# A helical minibinder against a Sphingomonas NlpC/P60 protein

The starting design was a 63-residue minibinder that laid its second and third helices, and the loop between them, across strands and loops of an NlpC/P60 domain-containing protein from Sphingomonas. All structures and binding outcomes here were computed, and none was measured.

Target sequence: MSVAIVARARACIGARFRPQGRSIAEGLDCVGLAAIACDVPAPARDYALRGGDGDRIAAGLAAAGLIPVPWPEALPGDVLLVEAGPAQAHLLVLTDVGFVHADAGLRRVVETPGRPPWPVLGAWRGT

Starting binder sequence: RTIEELKQLLIEKAKGMTPEEFFKLREVMRLIVEMSEGDEYADAFTEVIVNYVEVPRERFANQ

Predicted starting complex, target first:
Amino acid sequence: MSVAIVARARACIGARFRPQGRSIAEGLDCVGLAAIACDVPAPARDYALRGGDGDRIAAGLAAAGLIPVPWPEALPGDVLLVEAGPAQAHLLVLTDVGFVHADAGLRRVVETPGRPPWPVLGAWRGT
Amino acid sequence: RTIEELKQLLIEKAKGMTPEEFFKLREVMRLIVEMSEGDEYADAFTEVIVNYVEVPRERFANQ
């Protein structure tokens, strides 16, 4: 469990959802949220490769230094890659009560109680 | 009914919900935000979610 990662993710709650957003003040997407929570540089953006592409998101997490963990062993502070819809990958940060994510539908970063309701594609641990 | 009245109603109703029930409410809230033109519903519903999450954390802390 990483108290620091959870705390940084929770500091993002209320931030506006913004595609390609990388700051609390400007707004965040799921990649920007994960980068702030894990205190790592966000990956370079490329419109042709953005969104929906789980393989590219997973490669970005590895390049940022996060270590893959088996999903059943994920702990608060770990980042999950989930399939939130058909061909729609999404990142979230686990907490002790649920998860924090940048919710495009709600237009805000929120914490949601309980288990993520989407299929988990993988889990990664930062430092 | 105003957005403020709806927000307060949802905060009160959510107190008795399980996480599964609340997630279904959240899905309805997402649809309402998607249909709206401004940030008023997004702001209100973020507050509903924050209030709901704070209650479970207090209970877990006392376990």
């Amino acid at each position: 469990m990483s108290v620091a990662i959870v705390a940084r993710a929770r500091a993002c709650i209320g931030a506006r959802f913004r595609p390609q957003g990388r700051s609390i003040a400007e707004g965040l997407d799921c990649v920007g949220l994960a980068a702030i929570a894990c205190d790592v540089p966000a990956p370079a953006r490329d419109y042709a490769l953005r969104g929906g592409d789980g393989d590219r998101i997973a490669a970005g997490l590895a390049a940022a230094g996060l270590i893959p963990v088996p999903w059943p062993e994920a702990l608060p502070g770990d980042v999950l890659l989930v399939e939130a819809g058909p061909a729609q990958a999404h990142l979230l940060v686990l907490t002790d009560v649920g998860f924090v994510h940048a919710d495009a539908g709600l237009r805000r970063v929120v914490e949601t109680p309980g288990r993520p309701p989407w299929p988990v594609l993988g889990a990664w641990r930062g430092t | 009914r105003t957005i403020e009245e709806l927000k307060q109603l949802l905060i009160e109703k959510a107190k008795g919900m399980t996480p599964e029930e609340f997630f279904k409410l959240r899905e309805v809230m997402r649809l309402i935000v998607e249909m709206s033109e401004g940030d008023e519903y997004a702001d209100a519903f973020t507050e509903v979610i924050v209030n709901y999450v704070e209650v479970p954390r207090e209970r877990f802390a006392n376990q």

Helix 2 ran from the target's Pro117 and Thr112 past Asp103 to Leu106, and the connecting loop made backbone hydrogen bonds to target Arg107. Helix 3 paired its Asp39 and Asp43 with target Arg108, then continued over the target's Val110, Pro113 and Val97.

## 1. Arg26→Met

In helix 2, Arg26 formed a salt bridge with target Asp103, hydrogen-bonded to His101 and Thr112, and lay against Leu106 and Thr112. The complex with Arg26→Met was predicted to be far tighter, and this design became the reference, the best so far and the basis for further replacements. Methionine kept only the packing against Thr112. Perhaps arginine's polar bonds had not repaid the cost of taking its charge out of water.

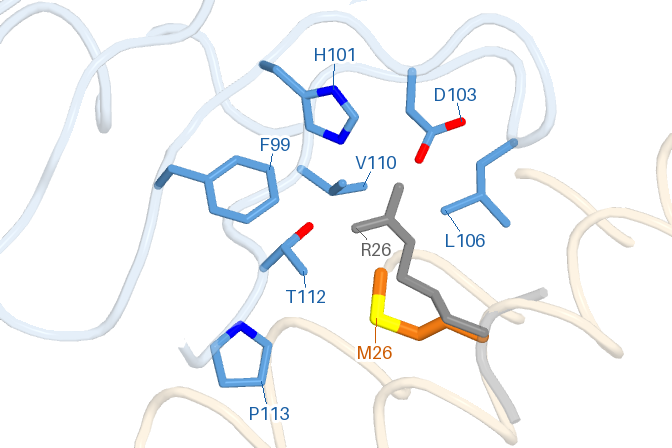
Arg26→Met, with the old side chain gray, the new one orange, and target residues including His101, Asp103 and Thr112 blue. Throughout, dashed lines are the polar contacts of just the one model drawn; a bond that most other predictions lack is treated as absent in the text.

## 2. Met26→Gln

The binder's Met26 rested on target Thr112. With glutamine there, predicted engagement was impaired, and methionine stayed. Glutamine kept the packing and added a hydrogen bond to Thr112, which suggests that nonpolar character mattered more here than an extra polar bond.

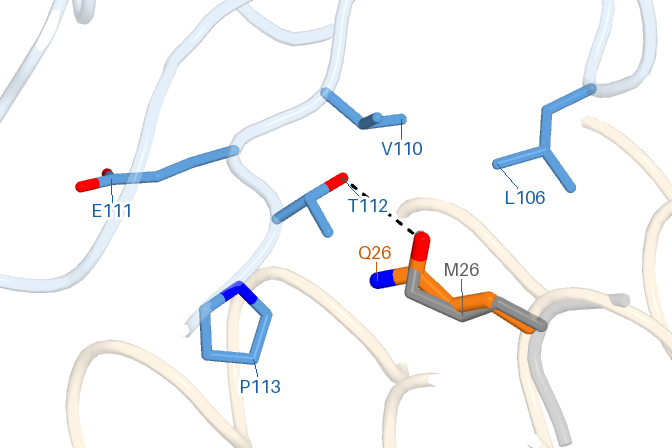
Met26→Gln beside target Leu106, Val110 and Thr112.

## 3. Phe23→Gln

Phe23, a turn earlier in helix 2, leaned on target Thr112 and Pro117. By the model's reckoning, Phe23→Gln made a stronger binder, and it became the reference. Glutamine still touched Thr112 and hydrogen-bonded to the backbone of Pro113 and Arg115, while binder Pro19 and Val53 gained contact with Pro113. The amide probably helped by satisfying loop backbone groups that a phenyl ring could not.

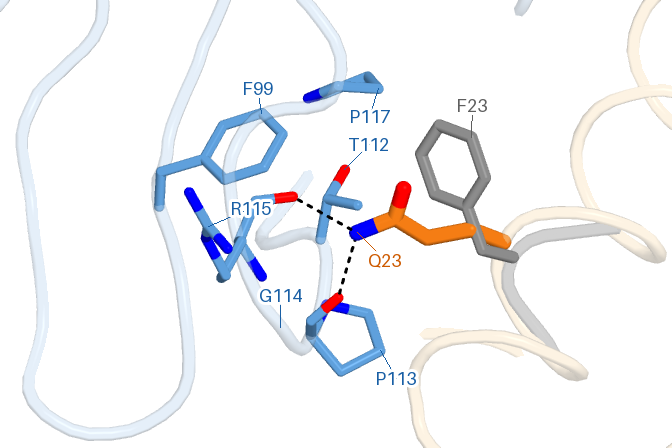
Phe23→Gln with target Thr112, Pro113, Arg115 and Pro117.

## 4. Asp39→Thr

At the start of helix 3, Asp39 formed salt bridges with target Arg16 and Arg108 in the reference. When threonine went in, predicted affinity fell sharply, and the replacement was dropped. Thr39 found no lasting partner, the binder shifted, and its Val33 and Ser36 lost their backbone bonds to target Arg107. New contacts, including a salt bridge from binder Glu37 to Arg107, did not compensate. The aspartate seems to have anchored the pose.

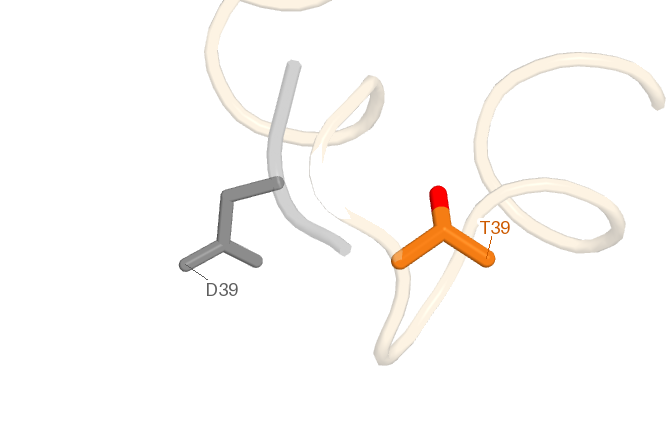
Asp39→Thr, with the old binder superimposed on the new pose.

## 5. Val33→Tyr

Val33 of helix 2 sat against target Leu106 and Arg107, with a backbone hydrogen bond to the latter. The modelled interface for Val33→Tyr was far worse than the reference's, so valine stayed. Tyrosine kept only the packing on Arg107, and binder Ser36 also lost its bond to that arginine. The ring was probably too bulky to let the backbone settle.

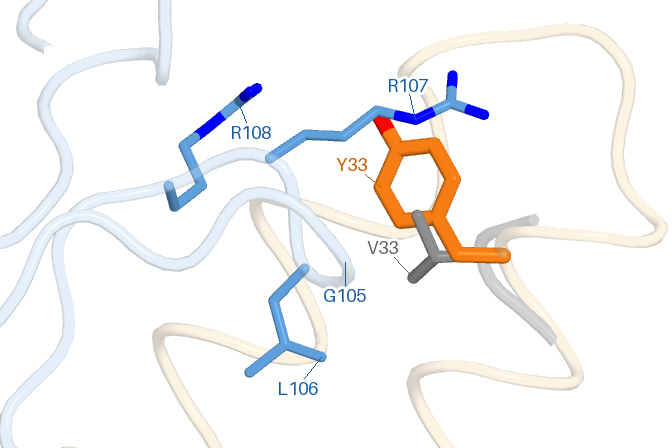
Val33→Tyr beside target Leu106 and Arg107.

## 6. Ala42→Arg + Arg57→Leu

In helix 3, Ala42 touched target Arg108, while Arg57 lay on Val97 near the like charge of target Arg10. Next to the reference, the double variant was predicted to bind worse and was set aside. Leu57 made no stable contact, Arg42 pressed against target Arg107 and Arg108, and binder Val33, Ser36 and Gly38 lost their backbone bonds to Arg107. Charge repulsion was a plausible cause, though this design alone could not apportion blame.

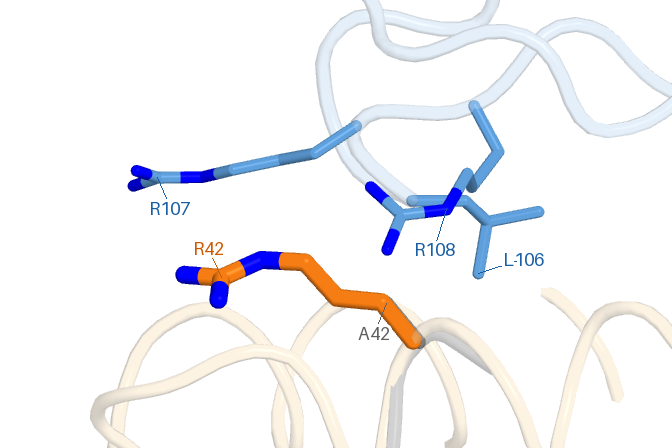
Ala42→Arg with target Leu106, Arg107 and Arg108.

## 7. Arg57→Leu

Here binder Arg57, next to target Val97 and Arg10, was replaced alone. The predicted complex was about as tight as the reference, which was retained. Leucine touched Val97 and removed the like-charge pairing to no evident benefit. That pointed to Arg42 as the liability in the preceding design.

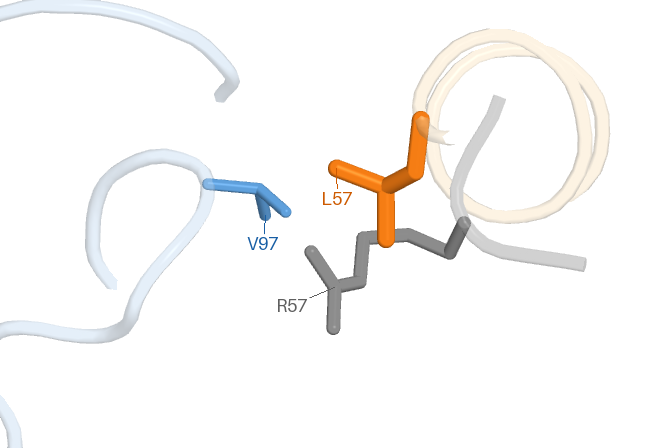
Arg57→Leu near target Val97, with the old binder superimposed on the new pose.

## 8. Met26→Gln + Tyr52→Lys

Binder Met26 contacted target Thr112, and Tyr52 in helix 3 lay against Pro113. With both replaced, computed engagement was roughly preserved, and neither replacement was kept. Gln26 again hydrogen-bonded to Thr112, Lys52 only grazed Pro113, and binder Pro19 picked up target Gly114. These contacts do not clearly explain why the penalty of Gln26 alone disappeared.

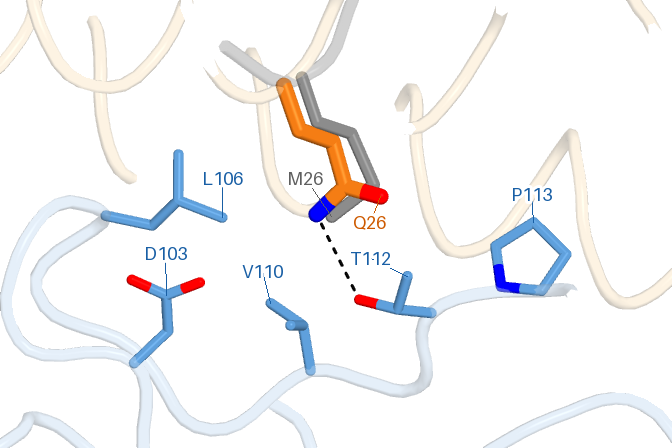
Met26→Gln among target Asp103, Leu106, Thr112 and Pro113.

## 9. Gln23→Tyr

Binder Gln23 touched target Thr112 and bonded to the backbone of Pro113 and Arg115. The model made Gln23→Tyr a weaker binder than the reference, so glutamine remained. Tyrosine kept the Thr112 contact without the hydrogen bonds, and binder Pro19 and Val53 came off Pro113. Like phenylalanine, it apparently could not stand in for the amide.

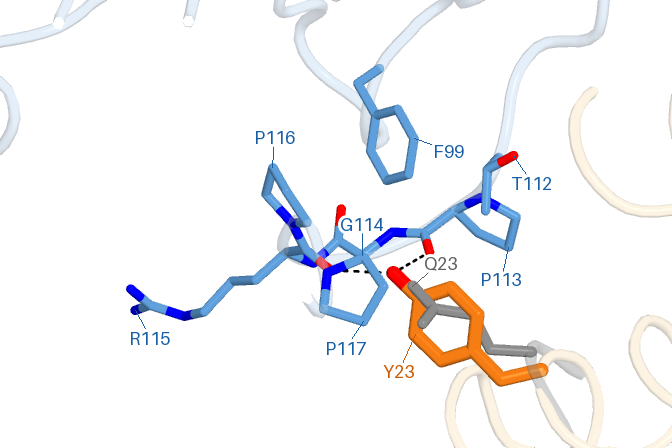
Gln23→Tyr alongside the target stretch from Thr112 to Pro117.

## 10. Gly38→Glu

Gly38, in the binder's connecting loop, made a backbone hydrogen bond to target Arg107. When glutamate was put in, predicted affinity held, and the reference stood. Glu38 merely brushed Arg107, without that bond or a salt bridge, so this one backbone bond appeared dispensable.

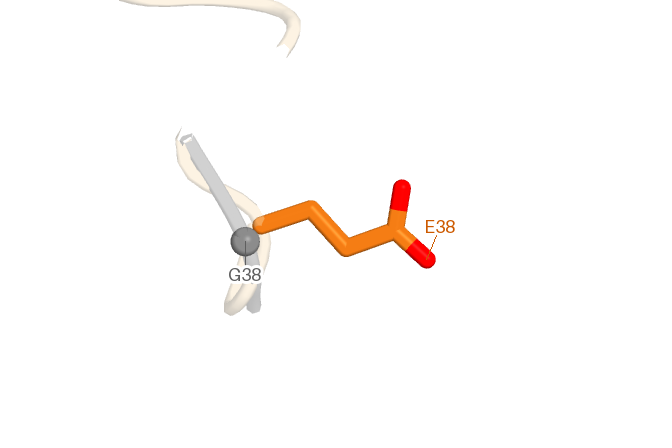
The Gly38→Glu replacement in close-up.

## 11. Met26→Asn

This design swapped binder Met26, which rested on target Thr112, for a short amide. The computed interface was worse than the reference's, and methionine was kept. Asparagine scarcely reached Thr112 and was probably both too short and too polar for the site.

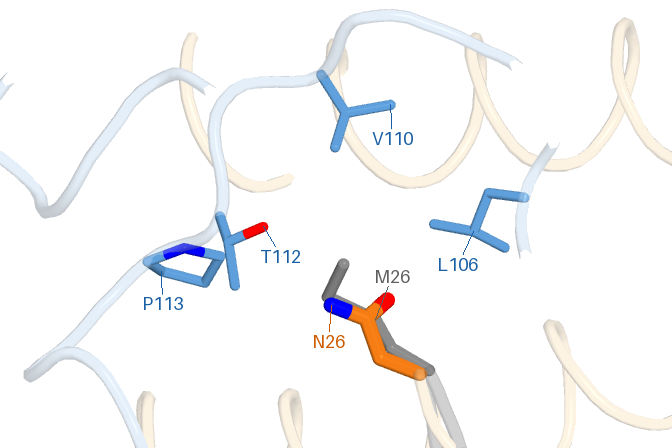
Met26→Asn with target Leu106, Val110 and Thr112.

## 12. Thr46→Tyr

Thr46 in helix 3 made only glancing contact with target Gly14, Arg108 and Val110. The Thr46→Tyr variant was expected to bind about as well as the reference and was not carried forward. The ring reached target Ile13, Gly14 and Arg108, and binder Asp39 gained a salt bridge to Arg107. However, binder Val33 left Leu106 and Ser36 lost its bond to Arg107, so gains and losses may have cancelled.

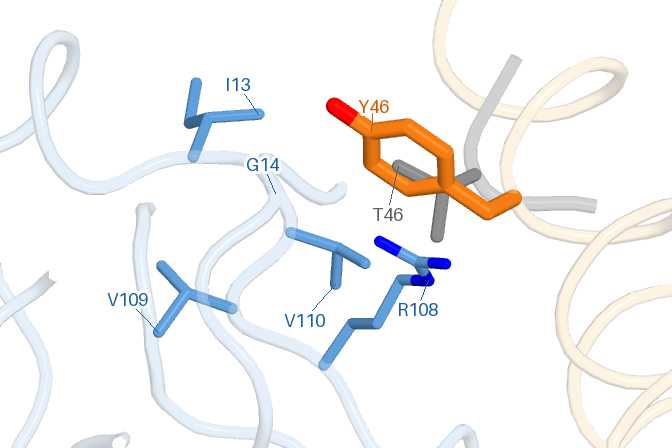
Thr46→Tyr near target Ile13, Gly14 and Arg108.

## 13. Pro56→Glu

Pro56 sat in helix 3 without a persistent target contact. The complex bearing Pro56→Glu was predicted to be tighter, and it became the reference. Glu56 lay against target Val97, as binder Phe60 now did too. No new salt bridge appeared, so the benefit may have come from relieving the helix of a proline and letting its end pack better.

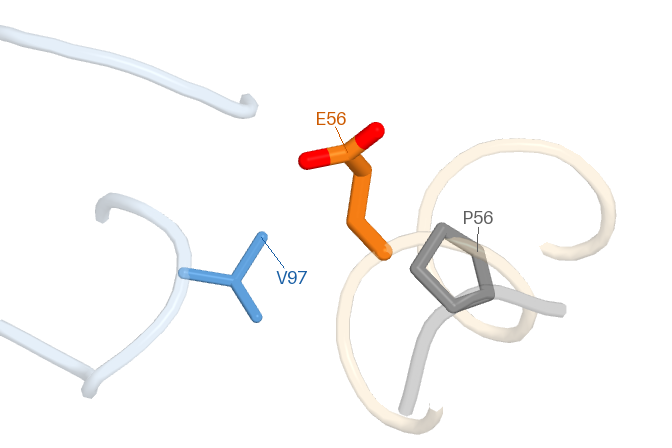
Pro56→Glu beside target Val97.

## 14. Val33→Tyr

In the new reference, binder Val33 still contacted target Leu106 and Arg107. With tyrosine there, modelled engagement was again severely impaired, and valine stayed. This time the ring touched both residues, but the backbone bond to Arg107 was lost, as was binder Asp39's packing against Arg108. Both tyrosine designs shared these losses, consistent with bulk disturbing the local fit.

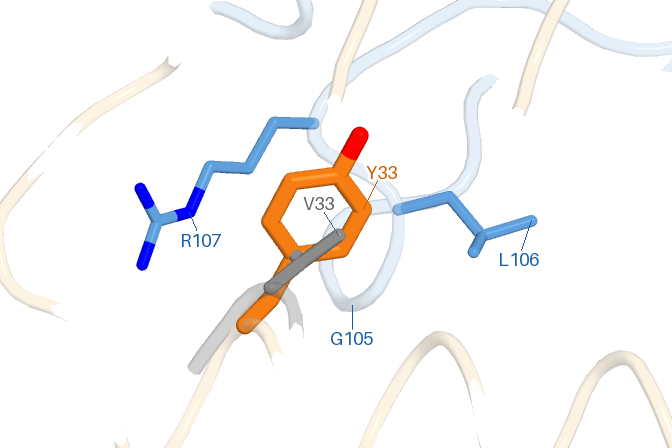
Val33→Tyr with target Gly105, Leu106 and Arg107.

## 15. Arg30→Pro + Glu56→Lys

Arg30 in helix 2 formed a salt bridge with target Asp103 and lay along Gly105 and Leu106, while binder Glu56 touched Val97. The model judged the pair a weaker binder, leaving the reference unchanged. Pro30 kept the packing without the salt bridge, Lys56 hardly met Val97, and several other contacts rearranged. The lost charge pair, a proline within a helix, or the lysine could each have contributed.

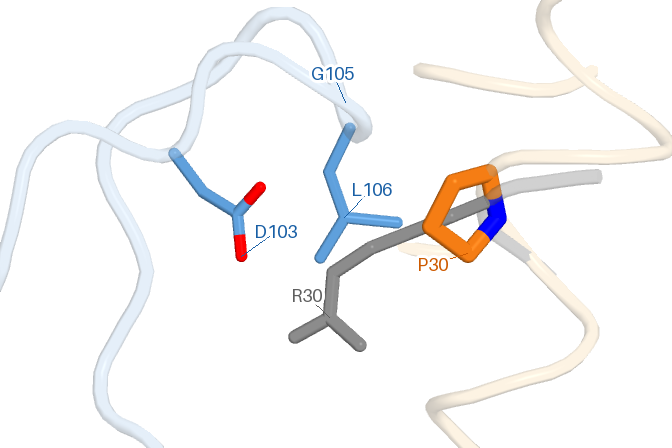
Arg30→Pro with target Asp103, Gly105 and Leu106.

## 16. Ser36→Ala

Ser36, in the binder's loop, made a backbone hydrogen bond to target Arg107. With alanine in its place, computed affinity held about level, and the reference stood. The bond survived, presumably because it never needed the serine hydroxyl, and binder Asp39 added a salt bridge to Arg107 without apparent reward.

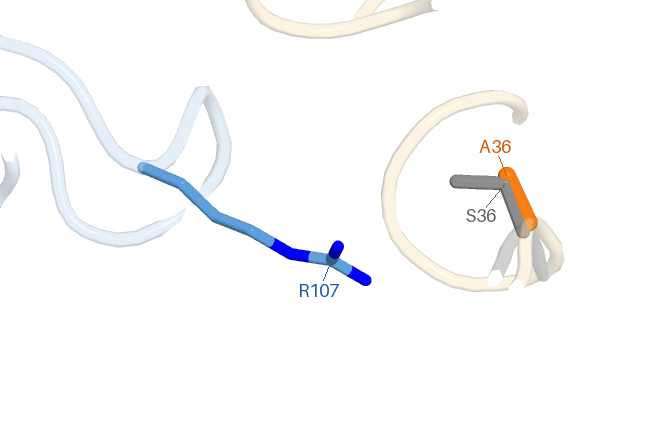
Ser36→Ala next to target Arg107.

## 17. Arg1→Met + Phe60→Lys

Arg1, at the binder's amino terminus, had no regular target partner, while Phe60 in helix 3 rested on target Val97. The predicted interface was better with both replaced, and this design became the reference. Met1 likewise made no lasting contact, whereas Lys60 lay against Asp96 and Val97 and hydrogen-bonded to the Asp96 backbone. That bond offers a possible explanation, but neither replacement was tested alone.

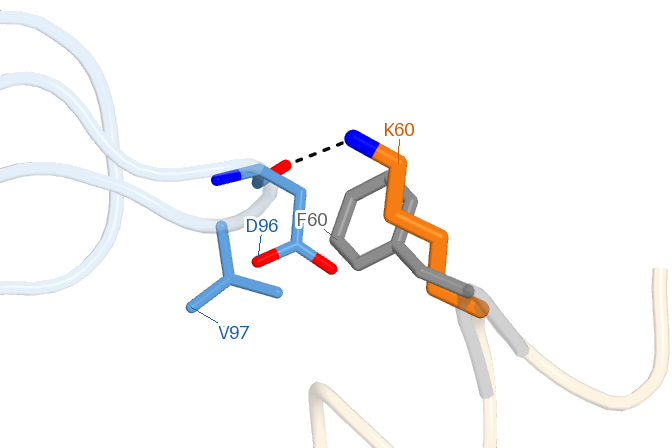
Phe60→Lys beside target Asp96 and Val97.

## 18. Gln23→Arg + Met26→Arg

Binder Gln23 and Met26 both touched target Thr112, with Gln23 also bonding to the backbone of Pro113 and Arg115. Next to the reference, the double arginine variant was predicted to bind far worse and was discarded. Arg26 regained its links to Asp103 and Thr112, but Arg23 had no settled contact, and binder Pro19, Phe22 and Val53 all left Pro113. Since two favorable residues were removed together, both replacements probably contributed.

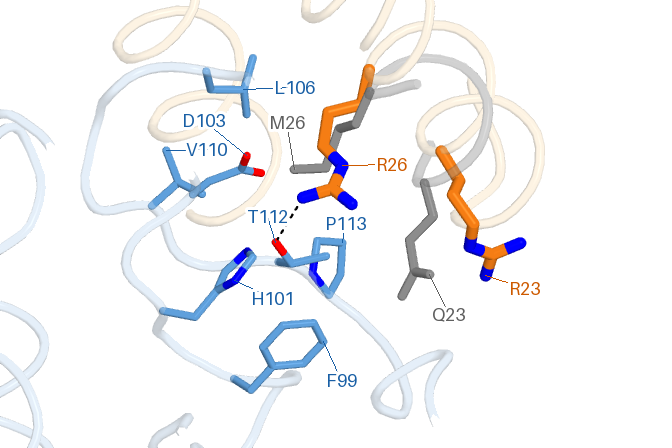
Gln23→Arg + Met26→Arg with target Asp103, Thr112 and Pro113.

## 19. Arg57→Tyr + Lys60→Phe

Binder Arg57 lay against target Arg10 and Val97, and Lys60 engaged Asp96 and Val97. The complex with both replacements was predicted to be looser, so the reference was kept. Tyr57 touched only Val97, and Phe60 made no consistent contact. Losing the Asp96 backbone bond may have mattered, although its effect could not be separated from that of the tyrosine.

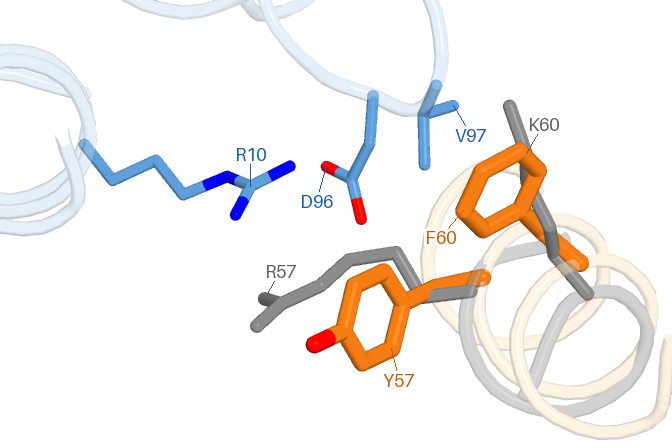
Arg57→Tyr + Lys60→Phe near target Arg10, Asp96 and Val97.

## The best design and what the target wants

Design 17 ranked highest, with predicted binding far better than the start. It carried Arg1→Met + Phe23→Gln + Arg26→Met + Pro56→Glu + Phe60→Lys.

Its sequence: MTIEELKQLLIEKAKGMTPEEFQKLMEVMRLIVEMSEGDEYADAFTEVIVNYVEVERERKANQ

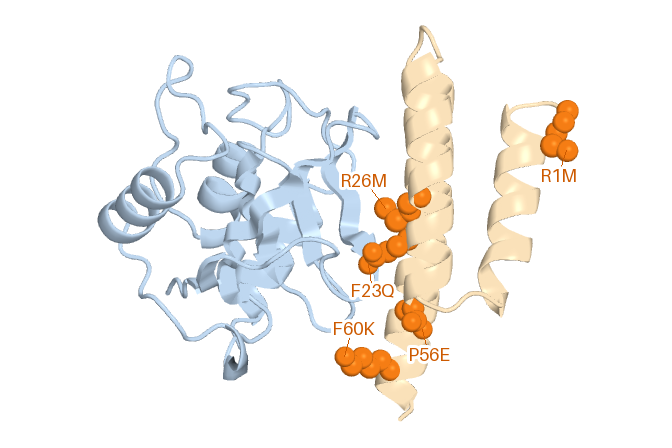
The whole final complex, with the target pale blue, the binder pale orange, and side chains that differ from the start as orange spheres.

On helix 2, the predictions favored a long nonpolar side chain at position 26, against target Thr112, where methionine outranked arginine, glutamine and asparagine in single replacements. At 23 they favored glutamine over aromatic rings, probably for its bonds to the target's loop backbone. Position 33 did much better with compact valine than with tyrosine against target Leu106 and Arg107. Binder Arg30 supplied a salt bridge to Asp103, though its worth was never isolated.

On helix 3, the predictions favored an acid at 39, facing target Arg16 and Arg108, accompanied by the untested Asp43 and a small residue at 42. Binder Ile49, Tyr52 and Val53 covered the target from Val110 to Pro113. Near target Asp96 and Val97, glutamate was preferred to proline at 56, while lysine at 60 had support only from paired replacements. The single replacements at binder positions 36, 38, 46 and 57 made little difference.

The predictions argued against removing the acid at 39, putting a large ring at 33, or placing arginines at 23 and 26, and probably also against a positive charge at 42, beside the target's arginines.